Picture a surface that asks for two opposite things at once. Leucines, a methionine, a valine and a tryptophan offer greasy ground to cover, yet aspartates and glutamates stand among them, and a loop adds polar side chains and exposed backbone. A binder has to bury the first kind without stranding the second.

The surface belongs to a hydrogenase expression/formation protein from Gammaproteobacteria, possibly one domain of it. The binder is a minibinder of 79 residues. No binding experiment was done: the structures and all the outcomes that follow are computed, predicted by a model rather than measured.

Target sequence: MPSLLVENMLQRTGLPRITADTYNAFLAAHPQVVLFFCESPERYPESNDVAMVLPEILKEFPQLQGAIIDSSFERDLQKQFDFTRWPALAFFVNGDYRGNMTGIQNWDDYTSRIPELLSDTPTIIPLINLQETRA

Starting binder sequence: RLERFNENYREFMKLQREVEDEDARLAVADFISDFIRYARTGDLGALKKAVEKLRENSEDAGEFLDKAEEVVDEFEEER

Predicted structure:
Amino acid sequence: MPSLLVENMLQRTGLPRITADTYNAFLAAHPQVVLFFCESPERYPESNDVAMVLPEILKEFPQLQGAIIDSSFERDLQKQFDFTRWPALAFFVNGDYRGNMTGIQNWDDYTSRIPELLSDTPTIIPLINLQETRA
Amino acid sequence: RLERFNENYREFMKLQREVEDEDARLAVADFISDFIRYARTGDLGALKKAVEKLRENSEDAGEFLDKAEEVVDEFEEER
């Protein structure tokens, strides 16, 4: 169940909720993606903390597209990844999982690690879709 | 300098969890966004306005507000 702070963030940012039906299309449409796994902020209070900083992360990395994972899909999707702590931000480049950041981190951890997770993005910005740049 | 920002950031995250009033929680969250933005911009004037806005909207944010004012005073002294 989303909290006051998570819902406020969603209202302010307009970030989509991703379900099983929309997951693959969302990753296909956006070269750089971060997915927010907030679980239950009552159980994991740091989900509120991450909700406060996620909009600033997106402003810092304007090519990064954010979304929250709908609670109905969260557990099924989580099984595909190696994180066991919540909240989590999972990062994707051209649909490829690049890693995650769990819990609330220092601001400079976000600004230093996110470029590393997104580096070597051979992707394509829409103009350069003719070349395979992953290798 | 970055280490001082990180110390204050962590303290703000700790203090905001103690705020229970819903309007105060939202005001504190708004301030934290402005504080993070300060790391990018260095705009102390904007941060000072953020503290003023927090003061007007968060009577129940006591310790957080005290810390926010202290932090702005420290940054102002460093120029």

In the starting model, the binder's first two helices made the interface. Helix 1 ran past the target's Asp49 and the loop from Ile104 to Asp108, and helix 2 lay along Leu4, Leu5, Met52 and Glu56. Each mutant below was compared with the working design, the best binder so far.

The first mutant was Q16I/E22M. Gln16, in helix 1, hydrogen-bonded to the target's Asp49 and rested on Met52; Glu22, in helix 2, lay against Leu4. The mutant was far inferior by the score, so the starting binder remained the working design. Ile16 kept Met52 but lost the bond to Asp49, while Met22 still covered Leu4. Losing a polar partner for an acidic residue may have hurt, though the two substitutions cannot be separated.

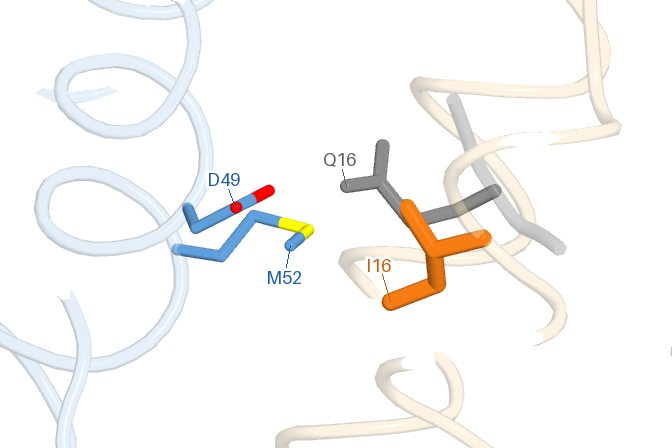
Close-up of Q16I, with the old side chain in gray, the new one in orange and the target's Asp49 and Met52 in blue. Each close-up shows one of several predicted models, with close polar atoms joined by dashes; a bond that most other predictions lack is treated as absent in the text.

Next came F5V/Y9S/E22A/L26E. Phe5 sat on the target's Trp107. Tyr9 touched Val53, Asn106 and Trp107 and hydrogen-bonded to the backbone of Gln105. Glu22 met Leu4, and Leu26 met Leu4 and Asn8. Predicted affinity was much lower, and none of the four was kept. The model could not place this binder reliably, so there are no new contacts to read. A plausible cause is the loss of nonpolar and aromatic surface at several points together, with a charge in place of Leu26.

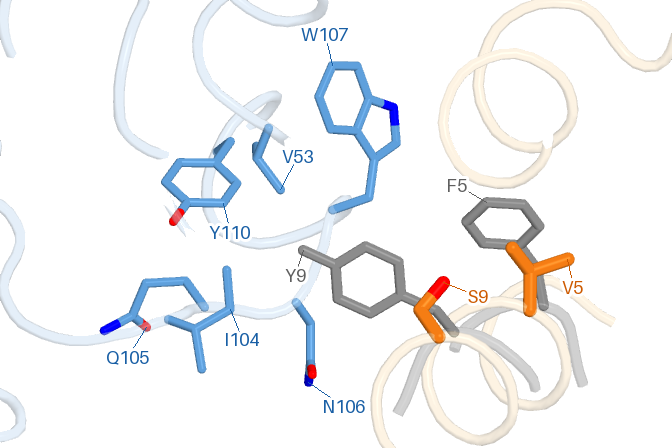
Close-up of Y9S and F5V, with the target's Val53, Ile104, Gln105, Asn106, Trp107 and Tyr110.

The mutant Y9K/E22R/R25E changed Tyr9 again, along with Glu22 on the target's Leu4 and Arg25 on Leu5. It came out behind in the prediction, and the working design stood. Lys9 still hydrogen-bonded to the backbone of Gln105 but no longer covered Val53, Asn106 or Trp107. Arg22 and Glu25 held their leucines, while Gln16 lost both Asp49 and Met52. The missing aromatic ring at position 9 is a likely contributor, not a proven one.

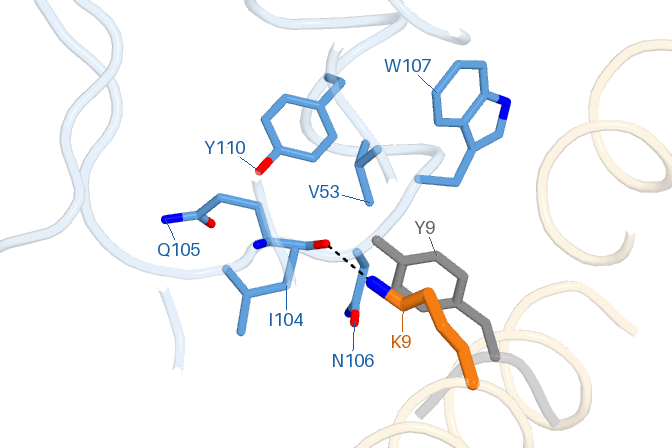
Close-up of Y9K, with the target's Val53, Ile104, Gln105, Asn106, Trp107 and Tyr110.

In M13F/R79Q, Met13 of helix 1 had touched only the target's Asp49, and Arg79, at the tail of the chain, had no steady contact. This mutant was predicted to stabilize the complex, and both substitutions were carried forward. Phe13 reached Asp49, Met52, Val53 and Ile104, while Gln79 still touched nothing. The larger aromatic side chain probably helped by covering more nonpolar surface.

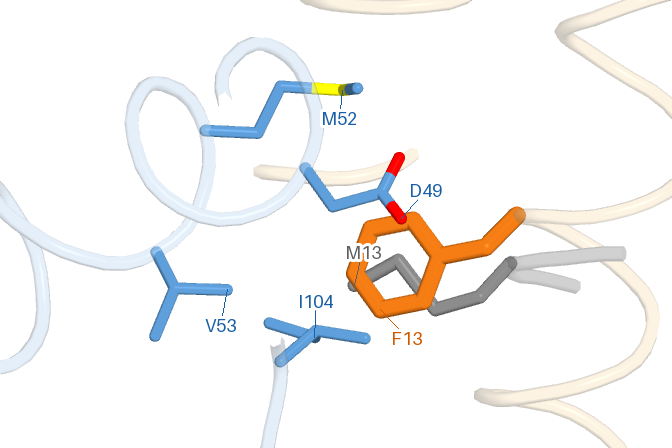
Close-up of M13F, with the target's Asp49, Met52, Val53 and Ile104.

R10I/E22V/A29R was built on that design. Arg10 hydrogen-bonded to the target's Asn106, Glu22 lay against Leu4, and Ala29, in the middle of helix 2, rested on Met52. The mutant was predicted to destabilize the complex strongly, and it was dropped. Again the model gave no trustworthy placement. Putting a long, charged arginine where a small alanine had faced Met52 is one reasonable suspect among three.

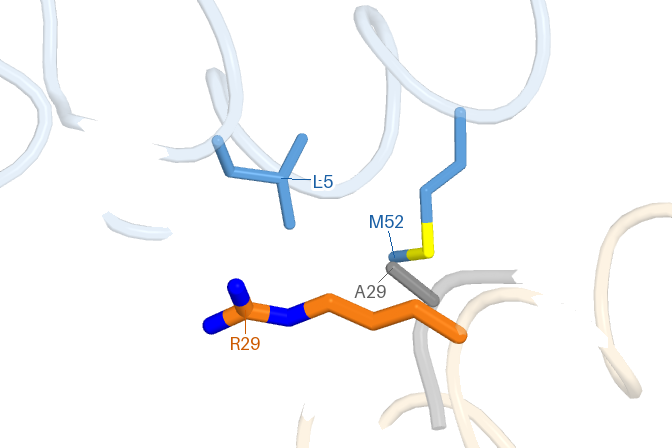
Close-up of A29R, with the target's Leu5 and Met52.

With R17S/I32V/I36V/R40D, two arginines were replaced. Arg17 formed a salt bridge with the target's Asp49, and Arg40 paired with Glu56 and Glu60 while covering Lys59 and Trp107. Ile32 sat on Met52, and Ile36 on Val53, Glu56 and Trp107. By the score the mutant was inferior, and the working design did not change. The binder settled in a different pose: Ser17 and Val32 had no steady partner, Val36 moved to Asn48, Asp49 and Met52, and Asp40 only grazed Asn48. Removing positive charge from an acidic surface probably weakened the original arrangement.

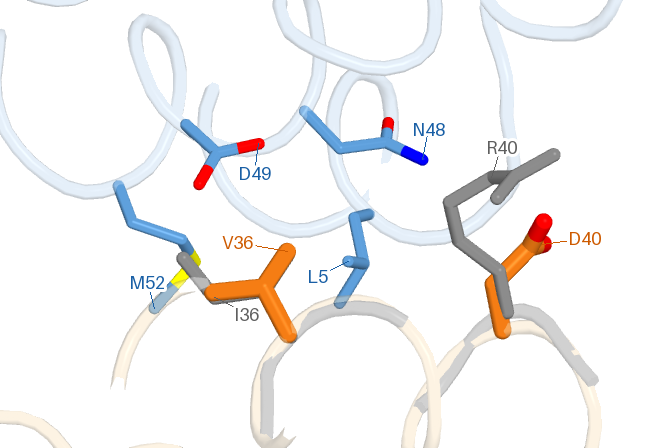
Close-up of I36V and R40D, with the old binder laid onto the new pose and the target's Leu5, Asn48, Asp49 and Met52.

The mutant F5L/F13L/E22Q/I36L trimmed both phenylalanines. Phe5 now made only slight contact with the target's Trp107, whereas Phe13 spanned Asp49, Met52, Val53 and Ile104. Glu22 and Ile36 kept the contacts already described. Predicted affinity was lower, so nothing was carried over. Leu5 touched nothing steadily, and Leu13 kept Asp49 and Ile104 but lost Met52 and Val53. Gln22 and Leu36 held their places. The smaller side chains in helix 1 probably left nonpolar surface less well covered.

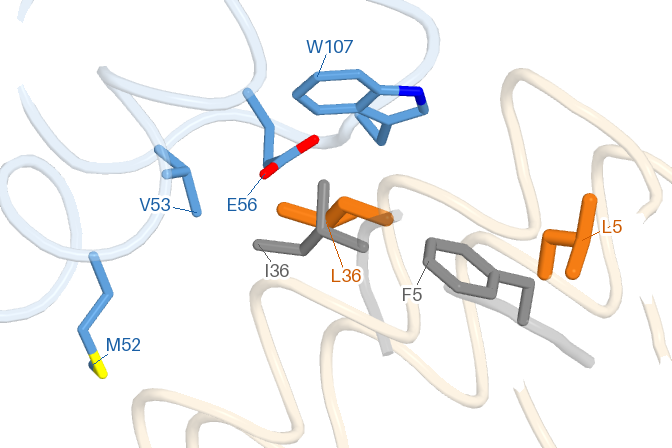
Close-up of I36L and F5L, with the target's Met52, Val53, Glu56 and Trp107.

L2M/R25I/A29S touched three contact positions. Leu2, near the start of helix 1, lay against the target's Asp108, Arg25 against Leu5, and Ala29 against Met52. The mutant came out ahead in the prediction, and all three substitutions joined the working design. Met2 and Ser29 kept their contacts, while Ile25 covered Leu4 as well as Leu5. A nonpolar side chain suits that leucine pair, which may explain part of the gain, even though Gln16 lost its bond to Asp49.

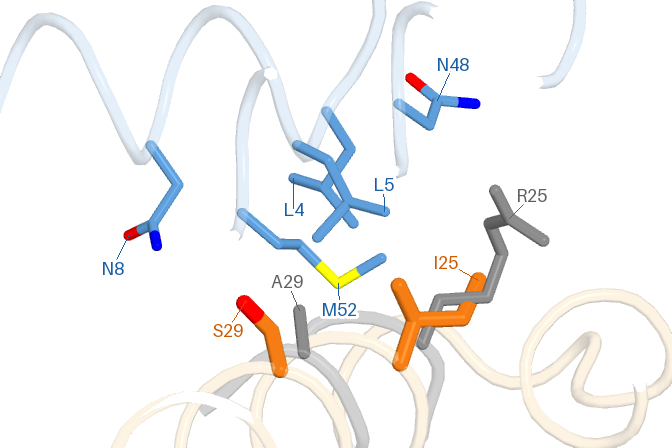
Close-up of A29S and R25I, with the target's Leu4, Leu5, Asn8, Asn48 and Met52.

F13W/R37K paired a larger aromatic with a change of one basic residue for another. Phe13 still covered the target's Asp49, Met52, Val53 and Ile104; Arg37, in helix 2, formed a salt bridge with Glu56, although Lys59 stood nearby with the same charge. The complex was predicted to be much less stable, and the mutant was set aside. Trp13 lost Val53, and Lys37 had no steady contact. Either the bulkier ring or the lost salt bridge could be responsible.

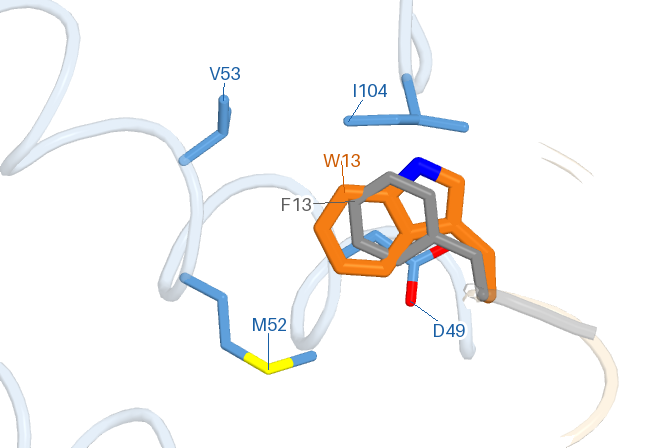
Close-up of F13W, with the target's Asp49, Met52, Val53 and Ile104.

For Y9H/L26F, Tyr9 hydrogen-bonded to the backbone of the target's Gln105 and lay against Gln105, Asn106 and Trp107, while Leu26 rested on Leu4 and Asn8. The prediction put this mutant behind, and the working design stayed put. His9 made only a glancing contact with Val53. Phe26 added Leu5, but Phe13 lost Val53 and Gln16 lost Met52. The smaller, more polar ring at position 9 may have given up more than Phe26 gained.

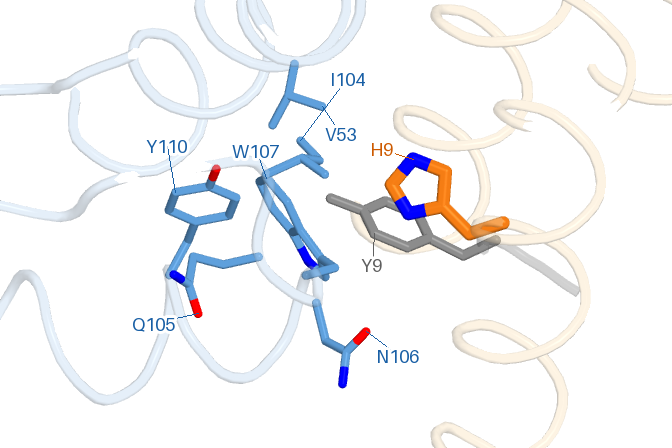
Close-up of Y9H, with the target's Val53, Ile104, Gln105, Asn106, Trp107 and Tyr110.

E22I/I36L was confined to helix 2, with Glu22 on the target's Leu4 and Ile36 on Val53, Glu56 and Trp107. It was inferior by the score, and neither substitution was adopted. Ile22 hardly reached Leu4, yet Leu36 kept every contact that Ile36 had made. The contacts explain little here, beyond a possible small loss at Leu4.

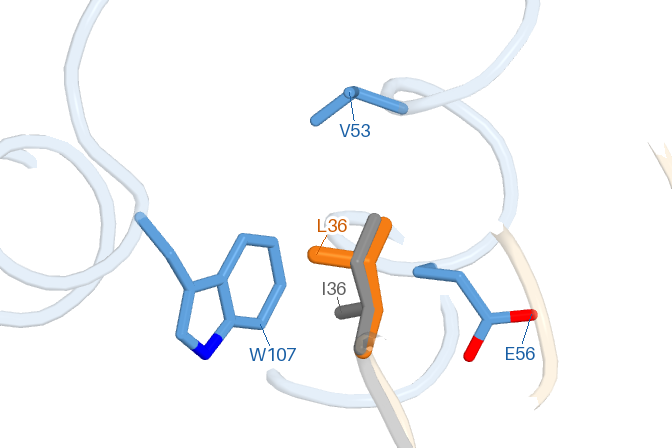
Close-up of I36L, with the target's Val53, Glu56 and Trp107.

The mutant E22M/I36D returned to the same two positions, with the same starting contacts. Its predicted affinity was far lower, and the working design was retained. The binder could not be placed with confidence. A negative charge at position 36 would face Glu56 and the nonpolar surface of Val53 and Trp107, a likely reason for the large drop, though E22M was present too.

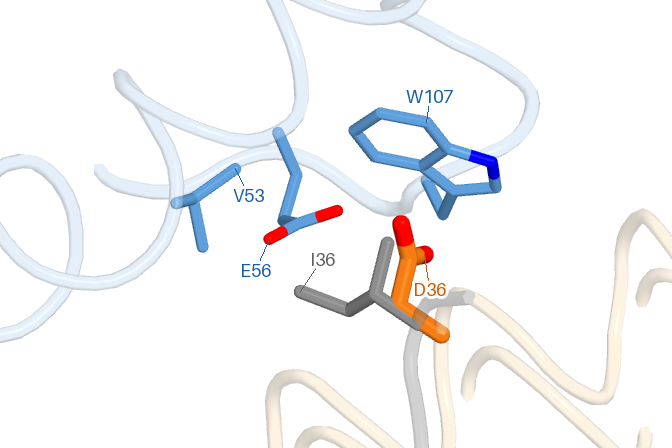
Close-up of I36D, with the variant laid onto the earlier design's pose and the target's Val53, Glu56 and Trp107.

In R10G/I36L, Arg10 gave up its side chain, which had hydrogen-bonded to the target's Asn106, and Ile36 again became leucine. This was predicted to destabilize the complex, and it was not carried forward. Gly10 touched nothing, while Leu36 once more kept Val53, Glu56 and Trp107. Glycine has no side chain to replace the lost bond, which may account for some of the result.

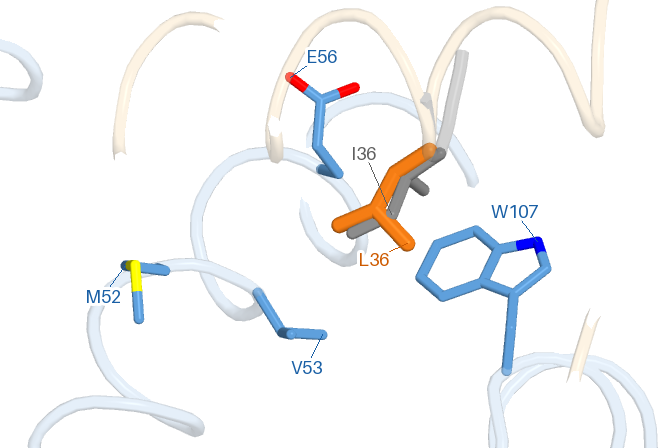
Close-up of I36L, with the target's Met52, Val53, Glu56 and Trp107.

Q16L/I36M/R40Y altered three contacts. Gln16 rested on the target's Met52, Ile36 on Val53, Glu56 and Trp107, and Arg40 formed a salt bridge with Glu60. The mutant fell far behind in the prediction, leaving the working design as it was. Leu16 added Leu5, but Met36 lost Trp107. Tyr40 hydrogen-bonded to Glu56 and covered Trp107, without the salt bridge to Glu60. Losing that charge pairing may have cost more than the new contacts returned.

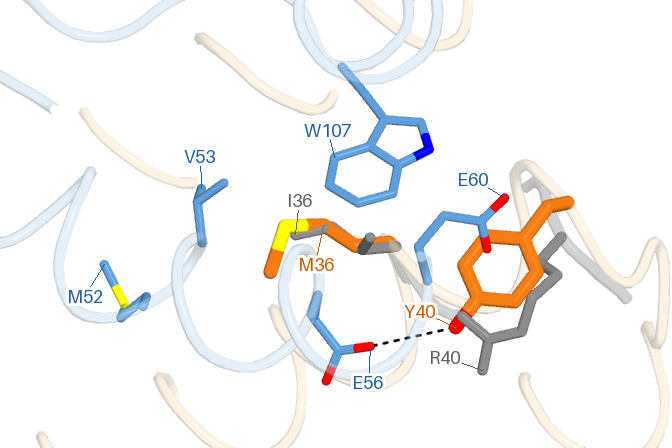
Close-up of I36M and R40Y, with the target's Met52, Val53, Glu56, Glu60 and Trp107.

R10F/I36V put an aromatic residue in place of Arg10, the partner of the target's Asn106, and shortened Ile36, which covered Val53, Glu56 and Trp107. By the score this mutant was superior, and both substitutions entered the working design. Phe10 lay against Ile104 and Asn106; Val36 kept Glu56 and Trp107 but let go of Val53. New nonpolar contact at Ile104 may have outweighed the lost hydrogen bond, though the pair was never split.

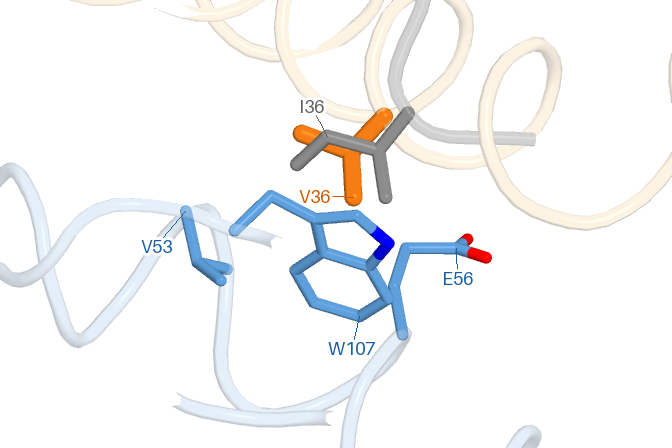
Close-up of I36V, with the target's Val53, Glu56 and Trp107.

E3K/V28A concerned Glu3 in helix 1 and Val28 in helix 2, neither of which had a steady contact with the target. Predicted affinity was essentially unchanged, and the working design was kept. Lys3 and Ala28 touched nothing either, which fits the flat result.

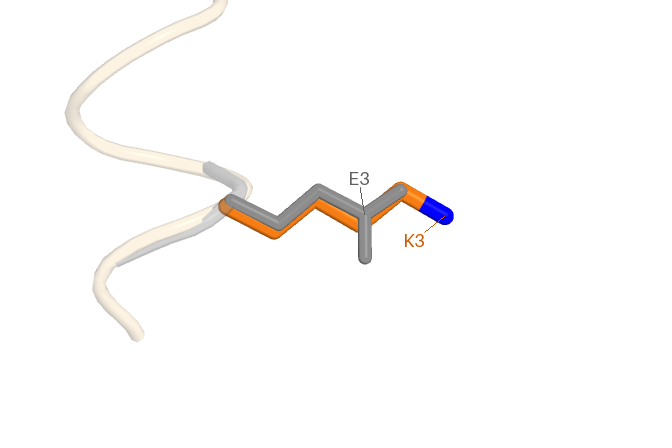
Close-up of E3K, where no target residue is close enough to be drawn.

Y9L/S33I/D34S/G62K combined two contact positions with two that had no steady contact, Asp34 in helix 2 and Gly62 in helix 4. Tyr9 touched the target's Val53, Asn106 and Trp107 and hydrogen-bonded to the backbone of Gln105; Ser33 hydrogen-bonded to the backbone of Met52. The mutant was predicted to stabilize the complex, and all four substitutions were kept. Leu9 made no steady contact, but Ile33 covered Met52 and Glu56, and Phe10 shifted from Asn106 to Gln105. Nonpolar contact from Ile33 may have helped; the contacts do not explain why losing Tyr9 was tolerated.

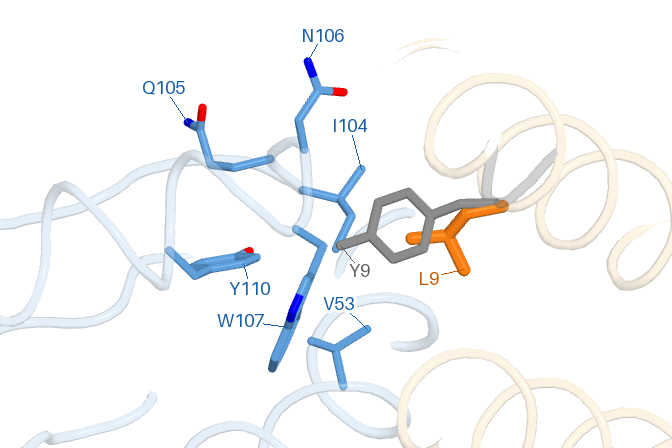
Close-up of Y9L, with the target's Val53, Ile104, Gln105, Asn106, Trp107 and Tyr110.

That mutant is the overall best, ranked far above the starting binder by the prediction.

Final binder sequence: RMERFNENLFEFFKLQREVEDEDAILAVSDFIISFVRYARTGDLGALKKAVEKLRENSEDAKEFLDKAEEVVDEFEEEQ

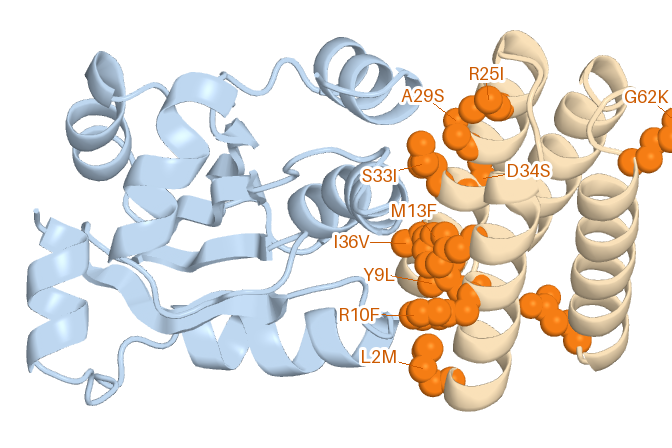
The whole final complex, with the target in pale blue, the binder in pale orange and the side chains that differ from the start as orange spheres.

What, then, does this target want from a binder? The predictions favor a nonpolar face with basic residues around it. At position 13, phenylalanine did best: it covers the target's Met52, Val53 and Ile104, while leucine and tryptophan there appeared only in weaker mutants. Position 10 accepted phenylalanine beside Ile104. On helix 2, Ile25 and Leu26 suit Leu4 and Leu5, and Ile32 and Ile33 suit Met52. Position 29, also on Met52, is probably best kept small.

Position 36 seems to favor isoleucine or valine. Leucine was present in three losing mutants despite keeping its contacts, and methionine and aspartate each came in a much worse one. Arginines at 17, 37 and 40 answer the target's Asp49, Glu56 and Glu60, and every mutant that replaced one of them lost ground, always in company with other changes.

Some doubts remain. Every replacement of Glu22 came in a losing combination, so keeping it is prudent, but its own worth was never isolated. Position 9 is subtler: serine, lysine and histidine all accompanied losses, yet leucine was accepted once Phe10 was in place and Ile33 arrived with it. The predictions advise against acidic side chains facing the acidic helix, and against giving up arginine salt bridges for a little extra contact.